The target is a phospholipase D from Verrucomicrobiota, or possibly one domain of that protein. The binding site runs across two helices and takes in a short loop and parts of the neighbouring strands. The binder is a nanobody (VHH).

Target sequence: MPSRLNELLEHYSRTLSDGRLSRGERRAIEAILADAGFDTHQKANLQSRLFKLAKSRVKSARAHDAFDWLQDALKTIPNKETRQTVSKVFFSPGDRCLKAINSLIGMARQKVDICVFTITDNRITDAIKRADRHGIRIRVITDNDKSHDAGSDIQELRRSGIPVRMDPTPDHMHHKFAVVDNNTVITGSYNWTRSAATRNFENLLVTDEPKIVKAYVKEFTHLWREFA

Starting binder: EVQLVESGGGLVQPGGSLTLSCAASGFDMKEYLTAWYRQAPGKKRELVAGVSEEVGRKYMDSVKGRFTISRDNAKNSVYLQMNSLRAEDTAVYYCAAEGPDGFDIDYWGQGTLVTVSS

Backbone model:
Amino acid sequence: MPSRLNELLEHYSRTLSDGRLSRGERRAIEAILADAGFDTHQKANLQSRLFKLAKSRVKSARAHDAFDWLQDALKTIPNKETRQTVSKVFFSPGDRCLKAINSLIGMARQKVDICVFTITDNRITDAIKRADRHGIRIRVITDNDKSHDAGSDIQELRRSGIPVRMDPTPDHMHHKFAVVDNNTVITGSYNWTRSAATRNFENLLVTDEPKIVKAYVKEFTHLWREFA
Amino acid sequence: EVQLVESGGGLVQPGGSLTLSCAASGFDMKEYLTAWYRQAPGKKRELVAGVSEEVGRKYMDSVKGRFTISRDNAKNSVYLQMNSLRAEDTAVYYCAAEGPDGFDIDYWGQGTLVTVSS
């Protein structure tokens, strides 16, 4: 990791003596960046080092102030291209779907919005309750009929003080999604049940793609209001 | 015996960098959600960054772009690279591992103090 960063800085430094990046130099640097696969942190570090490099070529305190101002000004501009999206798919039988669900709940910082047909797997119920005890705002939308089934954990969640809403109509609410911190979505065929983990062939998608997350946030918000 | 042992804390100037390390023994870190938490005096302990095999890396908003969590499964260790440190990053930093099966378990390290001061 550091050697790829130093390689890039060497390329940039060689171009600075001219005061411009030629088309060929830009292409070489772009190729190295594409191959290196830097995450957001590494790209931010590179940008900081480029400002240091530029400042090293001027003596004026006024010029240094201008570079510092420019660096700060650029931070106010949103940069979606520095954000790397992640999309992963897991399948059951097996414990990978459970692990993905519970990892996201365990990493929650602010809130978890859950819209699922049924919850009977106490391993997930326990993770939800732990997040709630840690101050994470939990909200649950679930199916009316399934919430009364034997083995449902919905009443346990309610008794813990977690808000639960249900479709008041005879139609099923058949979603199986959750939104974590308004930045990550879990969705798929996987009911939050032990049979989904051990017997059924299910799929689970985890994604932080902004357009997809926004759509699920909107759907959850709509249903939450609708089932008041 | 299960142990998480942190190292790498210390005193650093604002804008400086530090790397925290956490070595695990007695369990396979890759099977767990592993994370760095921090606690400043008078404040609640807060999740700084986490990593799992299934969902990758997540960060608190105030450290995005400055901190990197990484895990070396061969060394059974997790790291926190902290760049562009600020006074508000001053805290005791804890390594933690949380099981995926929903039990309220935490293997916690002893903590390592990070002080950001001029």

Residues are numbered sequentially along each chain, not by an antibody scheme. All structures and binding effects here come from computation rather than measurement. Each variant is built on the best design so far, called the parent sequence.

At the start, binder L33, L47, V55 and K58 surround target M107, while binder E54 lies against target F90, K99 and A100. CDR3 extends from target K99 to R130 and R133 on the second helix.

The first variant carries G56R in CDR2, where the glycine only grazes target K88 and M107. Owing to this edit, the complex is predicted to weaken greatly, and the parent sequence is retained. The variant has no reliable pose from which to read contacts. A plausible cause is that a long, positive side chain is unwelcome beside target K88.

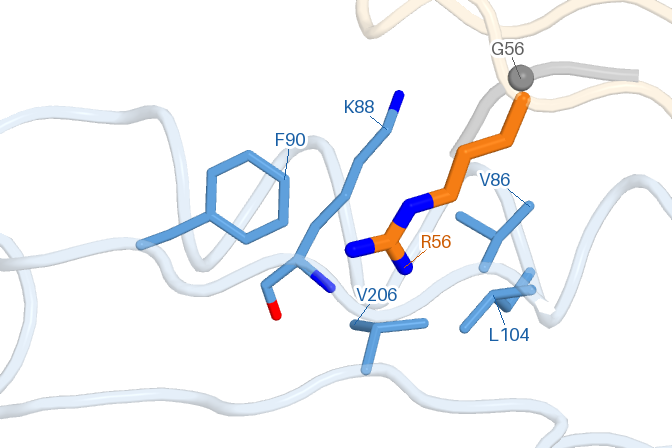
G56R is overlaid on the parent's pose near target V86, K88 and F90, with the old residue in gray, the new one in orange and target residues in blue. The close-ups each come from a single predicted structure, whose polar contacts are dashed; the description keeps to bonds found in a majority of the models.

F103A trims a CDR3 phenylalanine whose backbone hydrogen-bonds to target R130. Bearing this substitution, the binder is predicted to bind more strongly, and the variant becomes the parent sequence. The alanine makes only glancing contact with target D126 and R130, so no new interaction explains the gain. The ring may have been bulk that the loop had trouble accommodating.

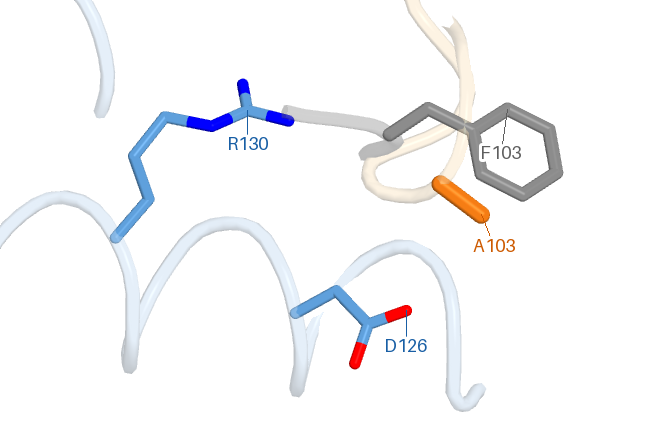
F103A is shown with target D126 and R130.

I105K puts a charge in place of a CDR3 isoleucine that has no lasting contact with the target. By the model's reckoning, this variant is a stronger binder than the parent sequence, and the edit is kept. The lysine finds no steady partner either, but binder D106 gains a salt bridge to target R130, while binder E53 loses a backbone hydrogen bond to target K88. The benefit is probably indirect, perhaps through how the loop settles.

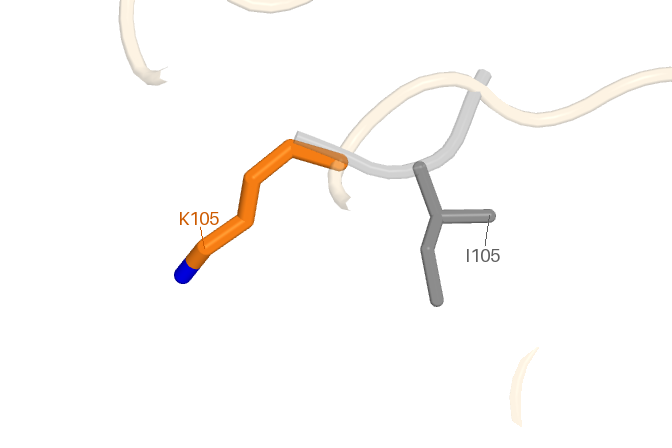
I105K is shown with no target residue near enough to draw.

The next variant combines S52Q and Y59W in CDR2 with G99W and P100D in CDR3. Binder S52 hydrogen-bonds to target S103, and binder Y59 and G99 brush target R109 and R130, respectively. Binder P100 rests on target L98 and K99, with a backbone hydrogen bond to target N102. What these edits do, basically, is sharply reduce predicted binding, and all are dropped. The binder can no longer be placed with confidence. Crowding by larger side chains could be responsible, as could the new charge, but no single edit can be blamed.

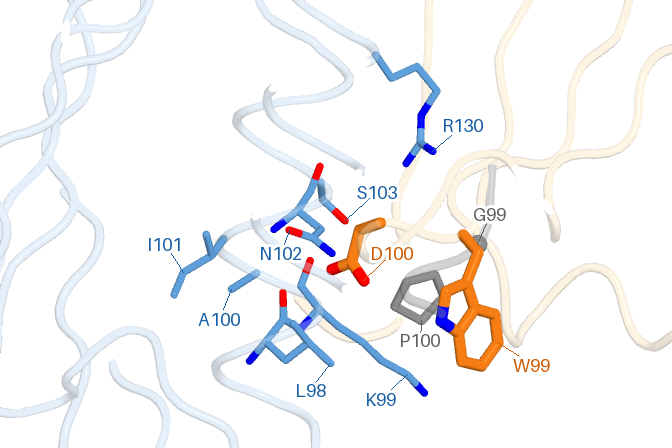
P100D and G99W are overlaid on the parent's pose beside target L98, K99, N102 and R130.

L33F enlarges a CDR1 leucine that sits against target G106 and M107. Owing to this edit alone, the modelled complex weakens severely, so leucine stays. No dependable pose emerges. Because target G106 has no side chain, the leucine probably lies close to the helix backbone, where a rigid ring may not fit.

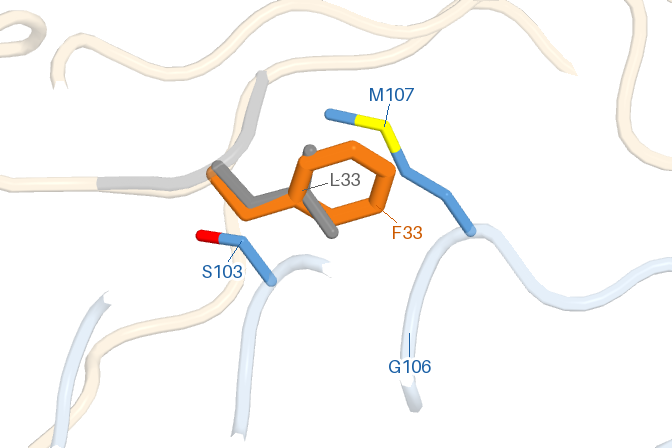
L33F is overlaid on the parent's pose next to target S103, G106 and M107.

D106E lengthens the CDR3 aspartate that leans on target R130 and forms a salt bridge with it. With this substitution, the binder is expected to hold the target more strongly, and the edit joins the parent sequence. The glutamate still lies against target R130 but trades the salt bridge for a hydrogen bond to target H134. Binder E98 also comes to rest on target R130. The extra methylene likely provides the reach to the histidine.

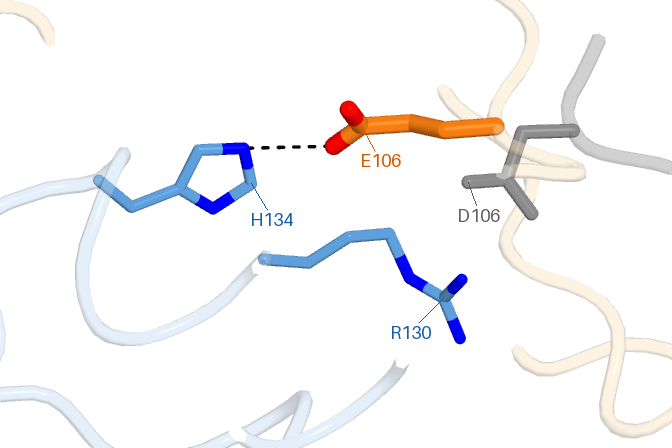
D106E is shown with target R130 and H134.

E106N replaces that same glutamate, in contact with target R130 and H134, with a shorter, neutral amide. As the model sees it, this variant is a weaker binder than the parent sequence, which keeps its glutamate. The asparagine touches target R130 but makes no bond to H134, and binder A103 loses a backbone hydrogen bond to target D126. This supports the idea that reach matters here, though the lost charge may also count.

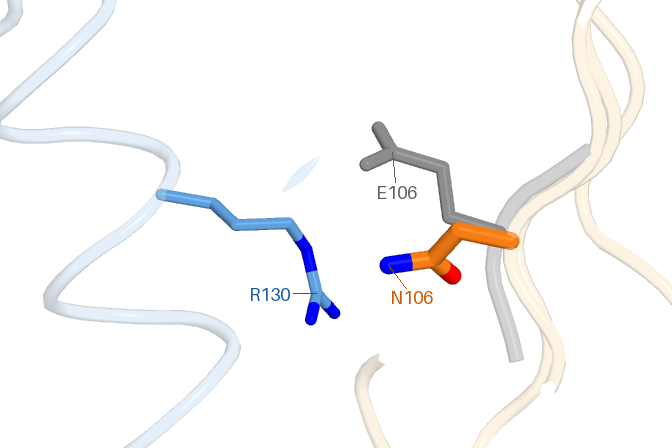
E106N is shown near target R130, with the parent overlaid on the variant's pose.

E98F changes a CDR3 glutamate that lies along target R130 and pairs with its charge. In effect, the edit leaves predicted binding about as it was, and it is not adopted. The ring contacts target R130 and H134, while the salt bridge disappears, along with the hydrogen bond from binder E106 to target H134. New packing seems to offset the polar losses.

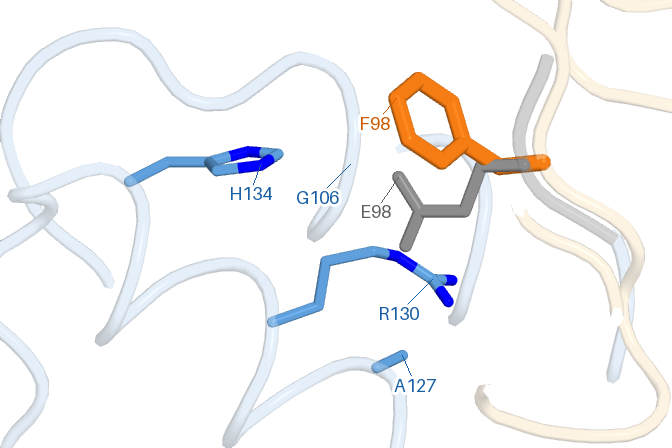
E98F is shown with target G106, A127, R130 and H134.

P100L swaps the CDR3 proline, which at this stage touches only target K99. Owing to this edit, the complex is predicted to strengthen, and the variant becomes the parent sequence. The leucine spreads over target K99, N102 and S103, with a backbone hydrogen bond to N102. Binder D104 gains a salt bridge to target R130, and binder A103 gives up its backbone bond to target D126. Leucine probably covers more of the helix while freeing the backbone from proline's constraint.

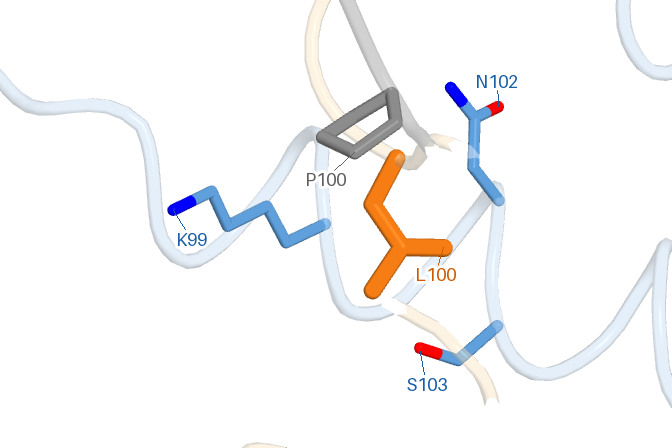
P100L is shown with target K99, N102 and S103, with the parent overlaid on the variant's pose.

Another variant joins E31D in CDR1 with E98L, D101L and G102D in CDR3. Beforehand, binder E31 and E98 form salt bridges with target K99 and R130, respectively. Binder D101 touches target K99 but sits near the like-charged target D95, and binder G102 skims target R123. Bearing these substitutions, the binder is computed to bind more strongly, and all four are carried forward.

Binder D31 preserves its salt bridge, binder L98 lies on target R130 and H134, and binder L101 covers target D95, L98 and K99. Binder D102 hardly reaches target R130. That arginine gains a backbone hydrogen bond with binder G99 and loses its salt bridge to binder D104, while binder A103 settles against it and target D126. Relief of repulsion and added nonpolar contact are likely contributors, although the edits cannot be credited separately.

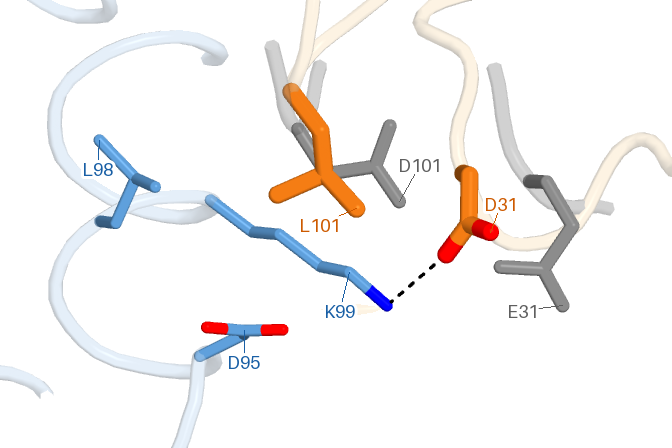
D101L and E31D are shown with target D95, L98 and K99.

G56E returns to the CDR2 glycine that lightly contacts target K88 and M107. By the model's reckoning, this variant is about as good a binder as the parent sequence, so glycine remains. The glutamate touches target V86 and forms a salt bridge with target K88. A side chain can apparently fit here, which points to charge or length as arginine's problem. The new bridge may only repay the cost of ordering and desolvating the glutamate.

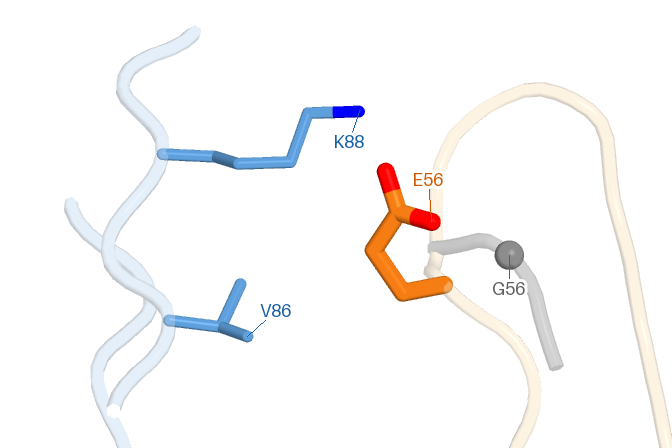
G56E is shown with target V86 and K88.

V55F and R57V in CDR2 come together with L98W and A103K in CDR3. Binder V55 nestles among target A100, S103, L104 and M107, whereas binder R57 has no steady partner. Binder L98 touches target R130 and H134, and binder A103 touches target D126 and R130, with a backbone bond to the latter. What the combination does is reduce predicted binding, and it is set aside.

The pose shifts. Binder F55 leaves target M107 and extends to V86, K88, F90 and V206, while binder K103 moves onto target N122 and D126. Binder W98 keeps the leucine's partners, and V57 has none. Binder K58 and G99 lose their hydrogen bonds, and binder D104 bonds through the backbone to target D126 but brings like charges together. Binder E106 gains a salt bridge to target R133. The added bulk may push the binder out of position, though the responsible edit is not isolated.

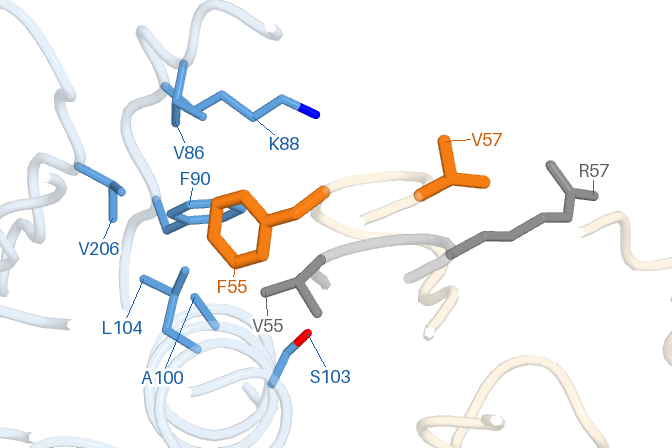
V55F and R57V are shown with target V86, K88, F90, A100, S103, L104 and V206.

K58H alters a CDR2 lysine that lies across target M107 and hydrogen-bonds to target T184. With this edit, the modelled complex stays about as stable as before, and the parent sequence is unchanged. Histidine keeps the methionine contact without the hydrogen bond, suggesting that the bond adds little.

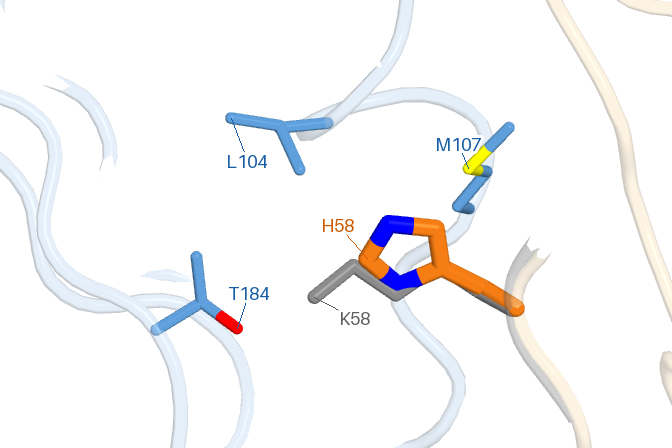
K58H is shown with target L104, M107 and T184, with the parent overlaid on the variant's pose.

G99N adds a side chain to the CDR3 glycine whose backbone bonds to target R130. Bearing this substitution, the binder has essentially unchanged predicted affinity, and the edit is not kept. The asparagine preserves the bond but adds no contact, and binder K105 loses a backbone bond it has by now formed with target R130. This position seems to contribute mainly through its backbone.

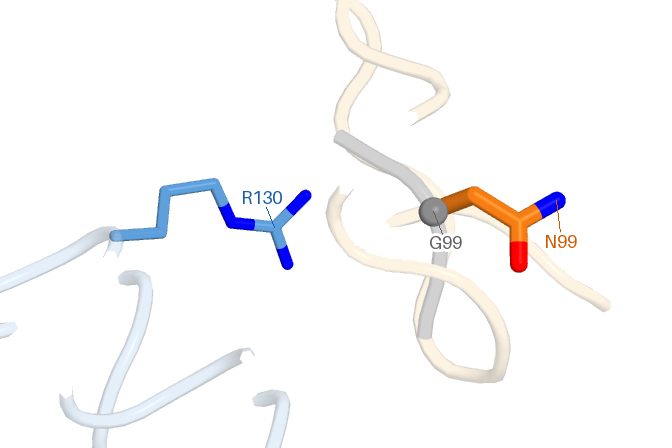
G99N is shown with target R130.

The best design overall carries E31D, E98L, P100L, D101L, G102D, F103A, I105K and D106E. It is predicted to bind far better than the starting binder, with a confidently modelled interface.

Final binder: EVQLVESGGGLVQPGGSLTLSCAASGFDMKDYLTAWYRQAPGKKRELVAGVSEEVGRKYMDSVKGRFTISRDNAKNSVYLQMNSLRAEDTAVYYCAALGLLDADKEYWGQGTLVTVSS

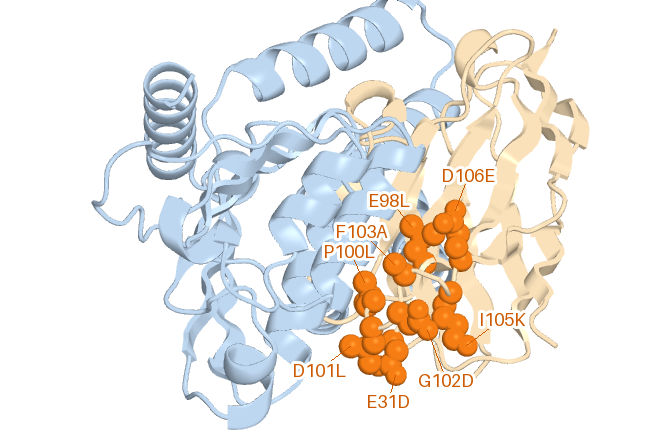
The final complex is shown with the target in pale blue, the binder in pale orange and the side chains that differ from the start as orange spheres.

Against this target, the predictions favor keeping aliphatic side chains at binder positions 33, 47 and 55 around target M107, with an acid at position 31 facing target K99. In CDR3, they favor leucine at 100 against the first helix, a small residue at 103, lysine over isoleucine at 105, and a glutamate at 106 long enough to reach target H134. Leucines at binder 98 and 101 also suit the site, though that evidence comes from combined edits. In the best design, target R130 is held by packing and backbone hydrogen bonds, and an extra salt bridge elsewhere does not necessarily improve predicted binding. The predictions argue against phenylalanine at binder 33, arginine at 56, a shorter side chain at 106, and enlarging several interface residues at once.